# A nanobody against a DUF3572 family protein

The target is a DUF3572 family protein from Hyphomicrobiales.

Target sequence: MPIKERPAERARADDIALQALTFLAGDAERIAGFLEATGLDPSGLRDAVKRADFGAGVLAYLLSDEPLLLVFCAHASVEPATVSRAHDLLSPPVDPDSVVRRAH

Starting nanobody, numbered sequentially along the chain: QVQLQESGGGLVQAGGSLRLSCAASGTLISLNPMGWYRQAPGKQREWVAGIRSSGITYYADFVKGRFTISRDNAKNTVFLQMNSLKPEDTAVYYCNRLITGKFGPPGPWGKGTQVTVSS

Predicted complex (target, then binder):
Amino acid sequence: MPIKERPAERARADDIALQALTFLAGDAERIAGFLEATGLDPSGLRDAVKRADFGAGVLAYLLSDEPLLLVFCAHASVEPATVSRAHDLLSPPVDPDSVVRRAH
Amino acid sequence: QVQLQESGGGLVQAGGSLRLSCAASGTLISLNPMGWYRQAPGKQREWVAGIRSSGITYYADFVKGRFTISRDNAKNTVFLQMNSLKPEDTAVYYCNRLITGKFGPPGPWGKGTQVTVSS
């Protein structure tokens, strides 16, 4: 079975990303931190959630902030390595142009 | 706070080798995919190599076969072994988390390490 075609594994990764977004959205300071880090405003968030790469972005945010990651992991009863694997499964291919145009 | 410190650059003749290191703190490289990037004077920063948290590696077409990315999770350090260096490899080299989409956080960049390849 090709690595890219493990539907059950992808579905679990999508579920973890949804739980992560829900966790962030459930606290005003947490979601504000996410919006600031990604350069999104609330209307931009509505469009962003429709994108295929959004889930990976949510998990990348948590993985970049270890204290917050550990709080999420306790909340969701998952291990940090599980979050890391989910992020890996959801990550799109490297886009060389994205490095140049990245804004903080 | 995430901090990244690159080292191992220098002046080398074409055909030579260098090994770059990236010591990370404030984040675990075992949990975060990592990459090497480079920027030559007057050019945009470009991706060179990546290593996913699973350990899977991949490379930009221009460096494939000459460079090898690796890591030591116990030391929280990423490496780039650079062989068969060419003058066009002259650049400041940076490590960071691997950038694969629009929504990943742009961590701070380190100072980088200068690689200069003389002809």

All structures and binding outcomes described here are computed predictions, not measurements.

## G26Q/I99A

G26Q/I99A outperforms the starting nanobody in silico and becomes the reference. Binder position 26, in CDR1, has no lasting contact with the target before or after. In CDR3, I99 rests against target V99 and R102, whereas the smaller alanine only grazes V99. Binder T27 gains packing and a hydrogen bond with target E66, while binder G101 and P105 lose contacts. The local changes do not readily explain the gain, and neither mutation can be credited alone.

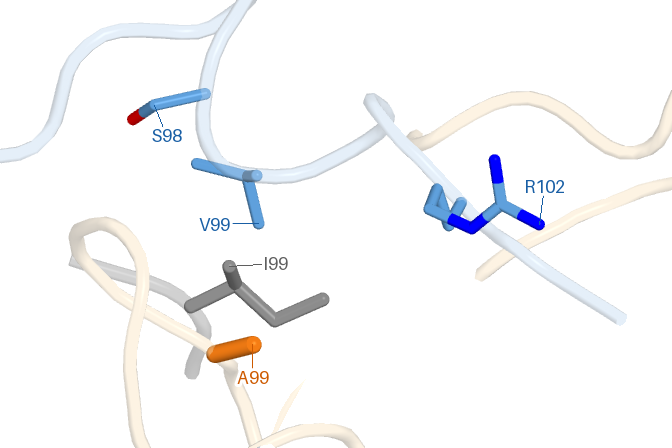
I99A beside target V99 and R102, with the old side chain gray, the new one orange and target residues blue. Each close-up shows one of several predicted models, with close polar atoms joined by dashes; the description keeps to bonds found in a majority of the models.

## R52Q

Predicted affinity falls with R52Q, and the reference stands. This CDR2 arginine forms a salt bridge with target D88 and hydrogen-bonds to the backbone of target D88 and S91. Glutamine, shorter and uncharged, keeps no stable contact, and the nanobody shifts. New contacts from binder T100 to target A56 and H87 apparently do not compensate.

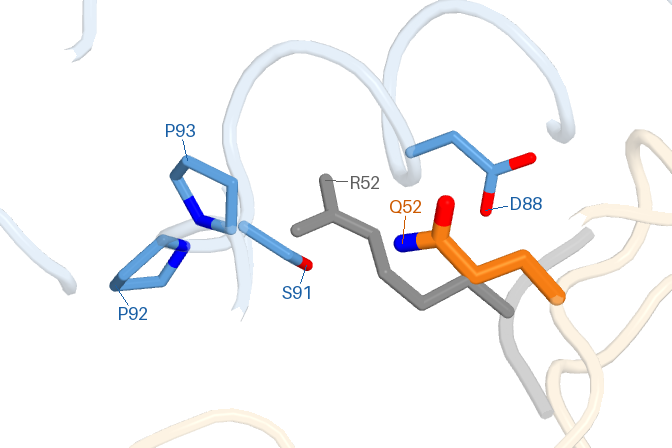
R52Q near target D88, S91, P92 and P93.

## S54H

The CDR2 mutation S54H is predicted to weaken binding and is not kept. Serine hydrogen-bonds to target D88; histidine instead lies against target R85 and D88. A small hydroxyl placed to meet the carboxylate seems worth more here than the added surface of a ring.

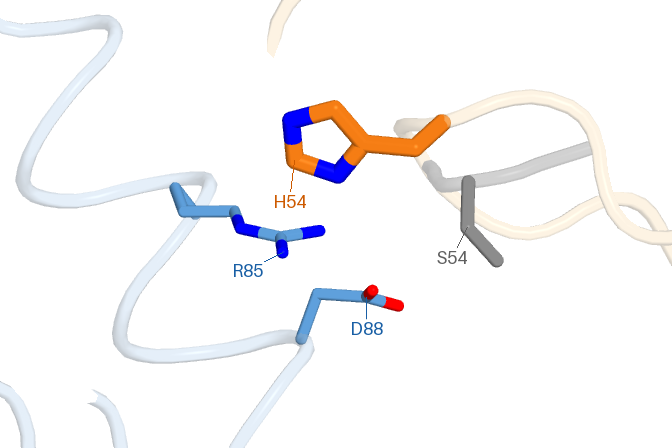
S54H next to target R85 and D88.

## N32L/L98V

Predicted affinity is far lower for N32L/L98V than for the reference. In CDR1, leucine preserves the packing of N32 against target L63, but its hydrocarbon side chain cannot replace the amide's hydrogen bond to that residue's backbone. In CDR3, position 98 touches target V99 as either leucine or valine. The binder also moves on the target. The lost bond is a plausible cause, though the mutations are not separated.

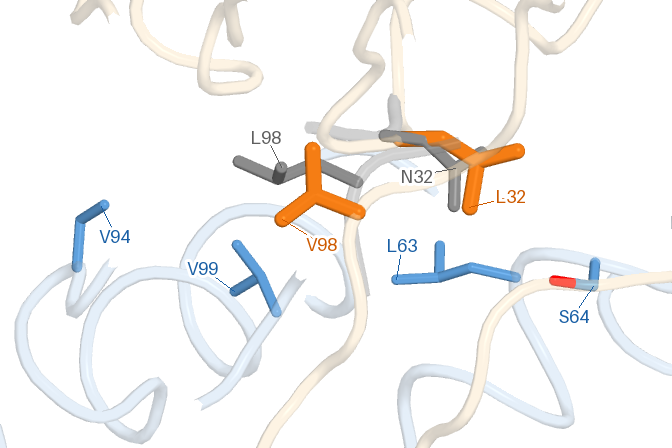
N32L/L98V with target L63, S64, V94 and V99.

## R52F

R52F is predicted to be strongly deleterious. The mutant cannot be placed reliably on the target, so its contacts are unknown. Phenylalanine has neither a charge nor a side-chain hydrogen-bond donor, which presumably leaves target D88 and the nearby backbone without their partner.

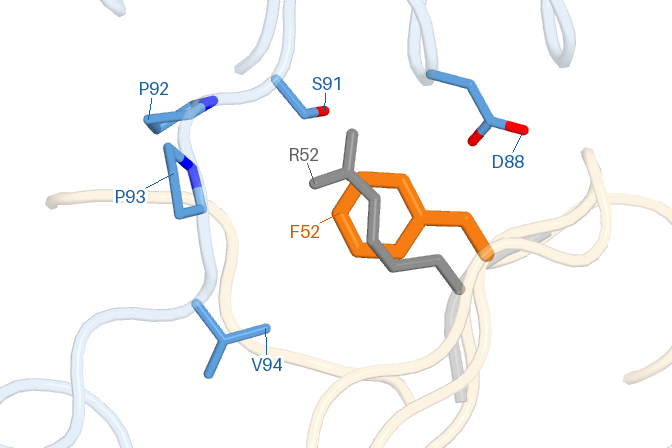
R52F with target D88 and S91 through V94.

## R52H/T100S

R52H/T100S underperforms the reference by a wide margin in silico. Histidine gives up the arginine's salt bridge and backbone hydrogen bonds and merely brushes target V94. In CDR3, T100 only skims target S91 and V94, whereas serine, in a shifted complex, hydrogen-bonds to target H87 and S91. New polar contacts thus need not mean a better design, probably because those surrendered matter more.

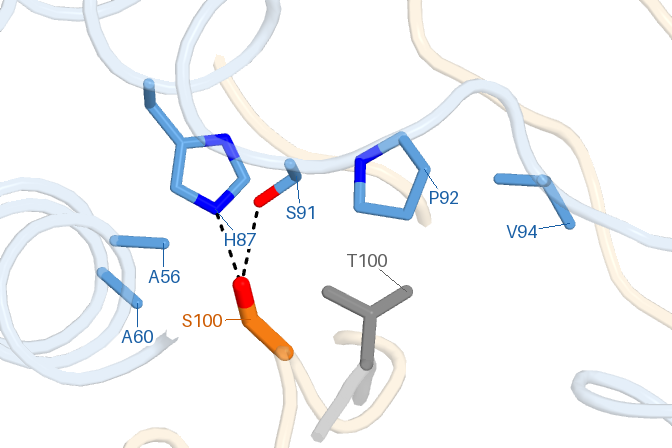
T100S among target A56, H87, S91 and V94.

## P33H

With P33H, predicted affinity rises, and G26Q/P33H/I99A becomes the reference. The CDR1 proline sits against target H87. Histidine keeps that contact, extends to target D88 and hydrogen-bonds to target S91, while binder T100 and K102 gain packing against target P92 and R51, respectively. The imidazole likely helps by offering both a flat surface and a polar nitrogen to the patch that binder R52 already engages.

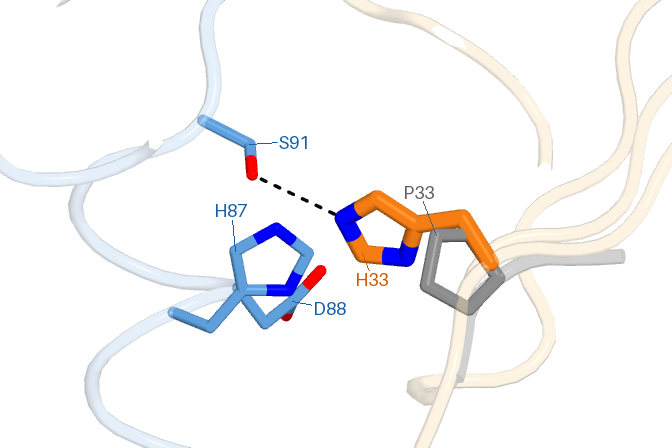
P33H beside target H87, D88 and S91.

## H33S/R52N

Predicted affinity falls sharply with H33S/R52N. Serine makes only glancing contact with target H87 and D88 and lacks the histidine's bond to target S91. Asparagine scarcely reaches target I3 and D88, and the arginine's salt bridge and backbone bonds disappear as the binder repositions. Both side chains appear too short for this patch, but their shares of the loss are unresolved.

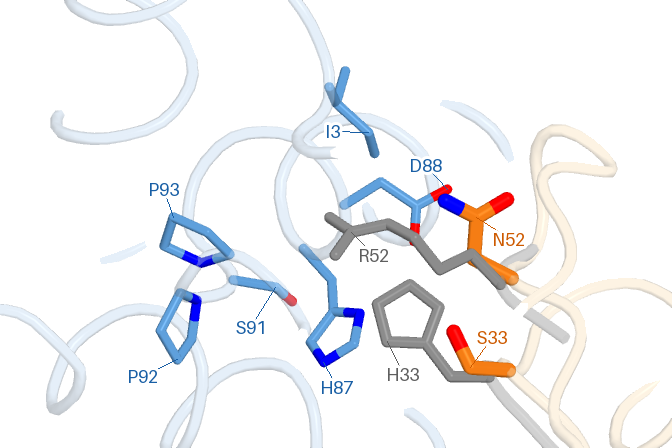
H33S/R52N with target I3, H87, D88 and S91.

## Y58W/G101W

Y58W/G101W is predicted to weaken binding greatly. CDR2 position 58 leans on target V94 with either ring. In CDR3, G101 hardly meets the target, while tryptophan lodges against target F34, T38, F54 and G57. The complex rearranges, separating binder W47 from target V94 and breaking the bond from binder R52 to the target S91 backbone. The added bulk may gain its contacts at the expense of established ones.

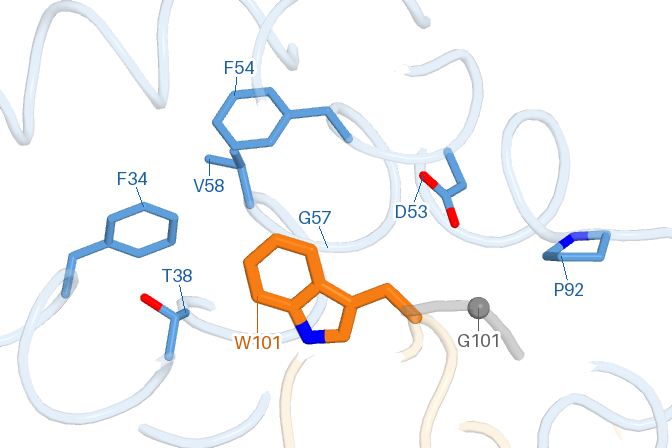
G101W among target F34, T38, F54 and G57.

## L98F/F103W

The CDR3 pair L98F/F103W is predicted to be neutral and is not carried forward. Phenylalanine at 98 firms up a marginal contact with target V94. Binder F103 nestles among target L40, A48, R51, D53 and F54; tryptophan retains these neighbors, adds target G57 and hydrogen-bonds to target D53. Binder W47, however, loses target V94. The site evidently has room for a larger aromatic, and gains and losses may cancel.

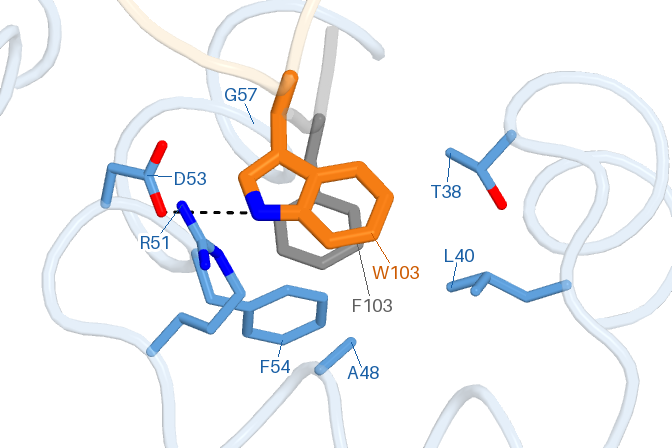
F103W among target L40, A48, R51, D53, F54 and G57.

## N32M/R97H

N32M/R97H underperforms in silico. Methionine still touches target L63, and histidine at CDR3 position 97 still touches target S64. Missing are the hydrogen bonds that N32 and R97 make to the target backbone at L63 and A60, along with the hold of binder T27 on target E66. Packing alone seems insufficient along this helical surface, although either mutation could be responsible.

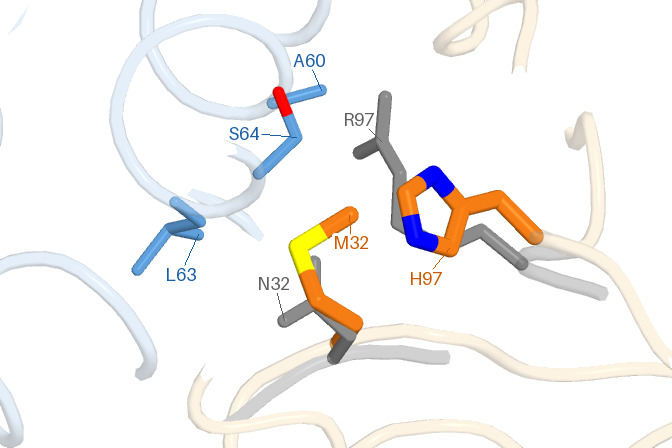
N32M/R97H against target A60, L63 and S64.

## N32S

On its own, N32S lowers predicted affinity. Serine is polar but shorter than asparagine, and it only grazes target L63, without the backbone hydrogen bond. Binder T27 also releases target E66, and binder R97 loses its bond to target A60. Together with the leucine and methionine mutants, this suggests that position 32 needs both reach and hydrogen bonding.

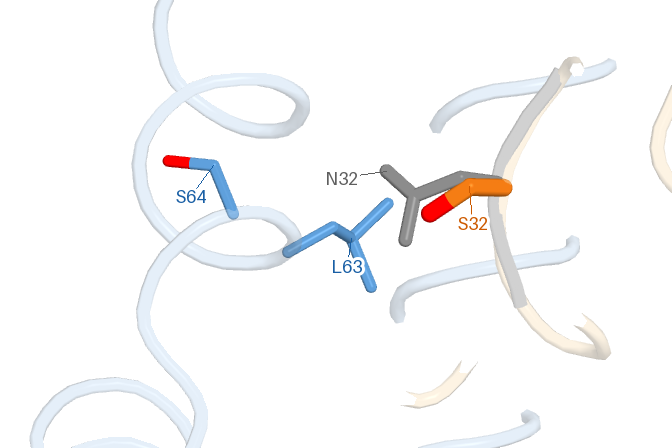
N32S beside target L63 and S64.

## H33P/K102R

H33P/K102R is predicted to be deleterious. Restoring proline removes the histidine's contacts with target D88 and S91. In CDR3, K102 lies along target R51 and bonds through its backbone to target D53, whereas arginine only brushes target T38 and L40. Given the earlier result for P33H alone, the reversion could account for the decline; the effect of K102R remains uncertain.

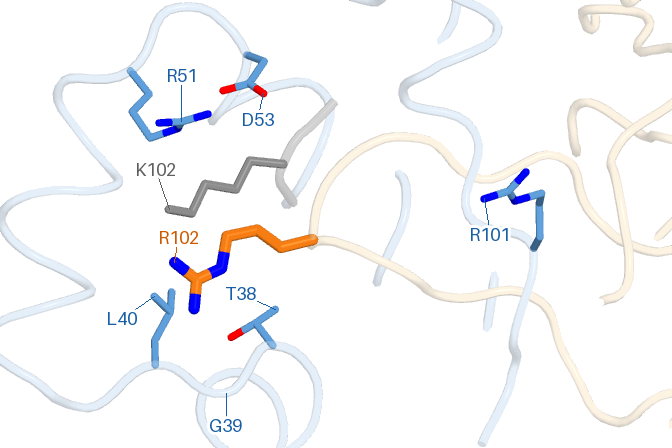
K102R near target T38, L40, R51 and D53.

## R52H

R52H alone gives a much lower predicted affinity than the reference. No dependable arrangement of the complex emerges. Histidine is shorter than arginine and mostly uncharged at neutral pH, so it probably cannot both pair with target D88 and reach the backbone of target D88, S91 and P92. This mutation may therefore suffice to explain the R52H/T100S result.

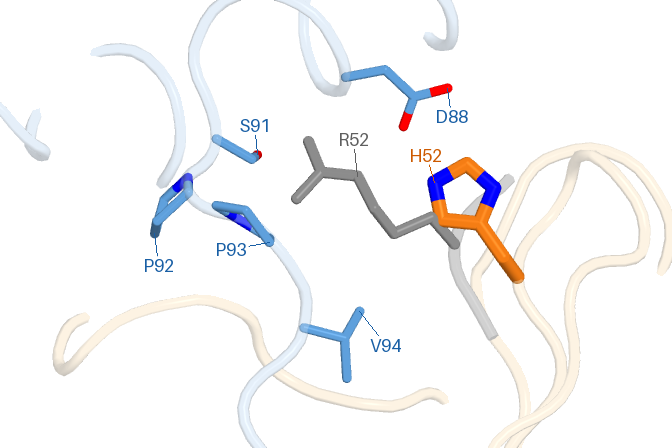
R52H with target D88 and S91 through V94.

## R52K

R52K is predicted to weaken binding severely. Lysine keeps the salt bridge to target D88 and touches target V94, but makes none of the arginine's bonds to the target backbone. Binder H33 and S54 also lose their hydrogen bonds to target S91 and D88, respectively. Charge is apparently not enough: the broad, planar guanidinium group can donate hydrogen bonds across a span that lysine's amine cannot cover.

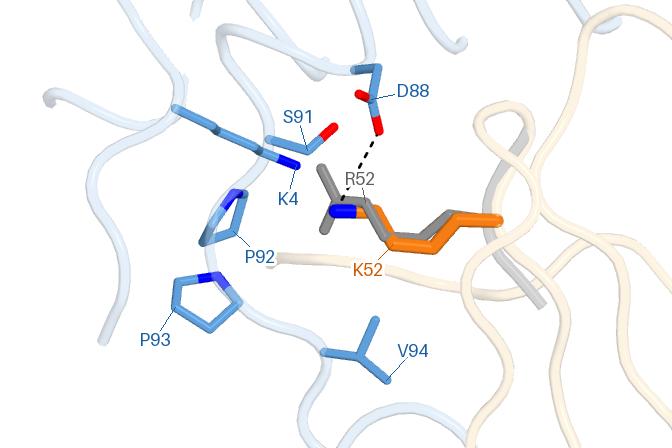
R52K near target D88, S91, P92 and V94.

## S53H/G101I

In silico, S53H/G101I greatly underperforms the reference. Binder S53, in CDR2, lies at the fringe of target S84 and D88, and binder G101 at the fringe of target D53 and P92. The mutant has no trustworthy placement, so contacts cannot explain the result. Crowding by either larger side chain is one possibility.

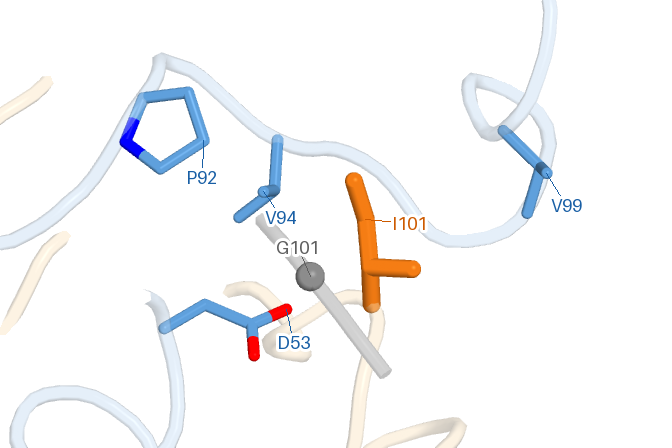
G101I with target D53, P92, V94 and V99.

## K102A

Predicted affinity is essentially unchanged by K102A, and the reference keeps its lysine. Alanine loses the packing against target R51, but its backbone still hydrogen-bonds to target D53 and now also to target R102. This CDR3 position seems to contribute mainly through its main chain.

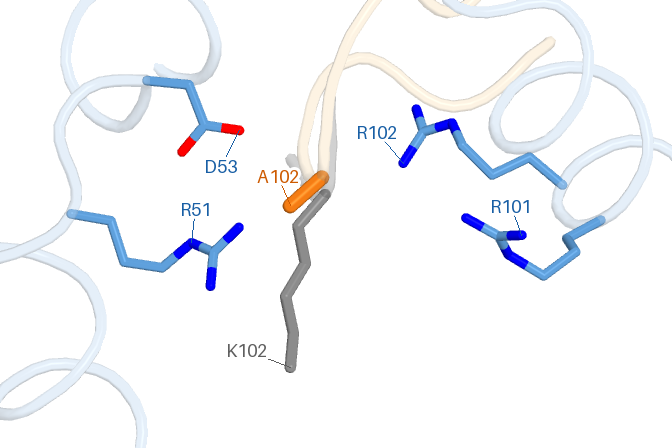
K102A near target R51, D53, R101 and R102.

## L31G/Y59L

Predicted affinity is lower for L31G/Y59L. In CDR1, glycine preserves the backbone hydrogen bond to target S84 but forfeits the leucine's packing against target L63, P80 and S84. CDR2 position 59 has no persistent target contact in either form. Lost hydrophobic packing is the more visible explanation, though an effect of Y59L on the nanobody's own structure is not excluded.

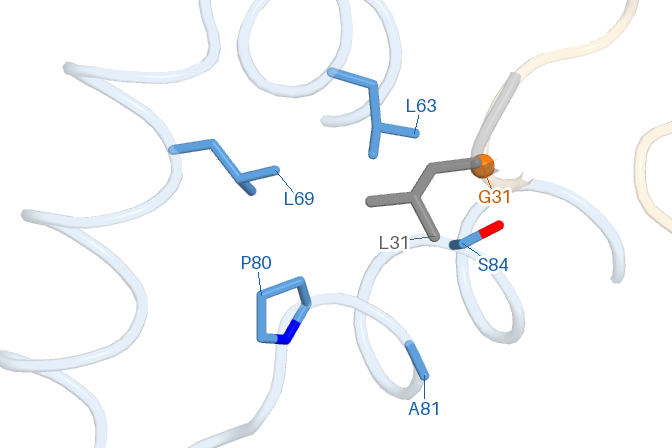
L31G among target L63, L69, P80, A81 and S84.

## G26Q/P33H/I99A

The best design overall carries G26Q/P33H/I99A. Its predicted affinity is far higher than that of the starting nanobody, and its interface is modelled with confidence.

Final sequence: QVQLQESGGGLVQAGGSLRLSCAASQTLISLNHMGWYRQAPGKQREWVAGIRSSGITYYADFVKGRFTISRDNAKNTVFLQMNSLKPEDTAVYYCNRLATGKFGPPGPWGKGTQVTVSS

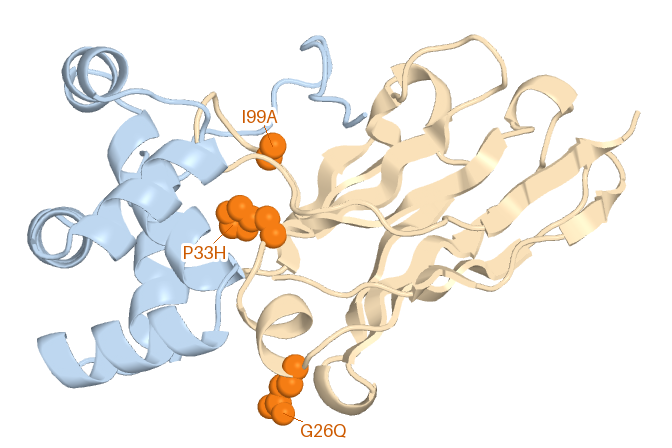
The final complex, with the target pale blue, the binder pale orange and side chains that differ from the start as orange spheres.

## What the target wants from a binder

Above all, the predictions favor a polar network around target H87, D88, S91 and P92, where a helix gives way to a loop. Binder position 52 calls for arginine, which combines a salt bridge with bonds to the target backbone; glutamine, phenylalanine, histidine and lysine each lower predicted affinity. Beside it, histidine is favored over proline at 33, and hydrogen-bonding serine over histidine at 54.

On the adjoining helical surface, the favored binder has asparagine at 32, bonded to the backbone of target L63. Paired mutations give weaker support for hydrophobic leucine at 31 and arginine at 97. Binder T27 bonds to target E66 once G26Q/I99A is present, a pair whose predicted benefit is established only jointly.

Aromatic side chains complete the modelled interface, with binder W47 and Y58 on target V94 and binder F103 in the site lined by target L40, A48 and F54. L98F/F103W and K102A are tolerated without predicted gain. The predictions argue against replacing binder R52, against trading hydrogen bonds for packing at binder positions 32 and 54, and, more tentatively, against adding bulk at binder G101.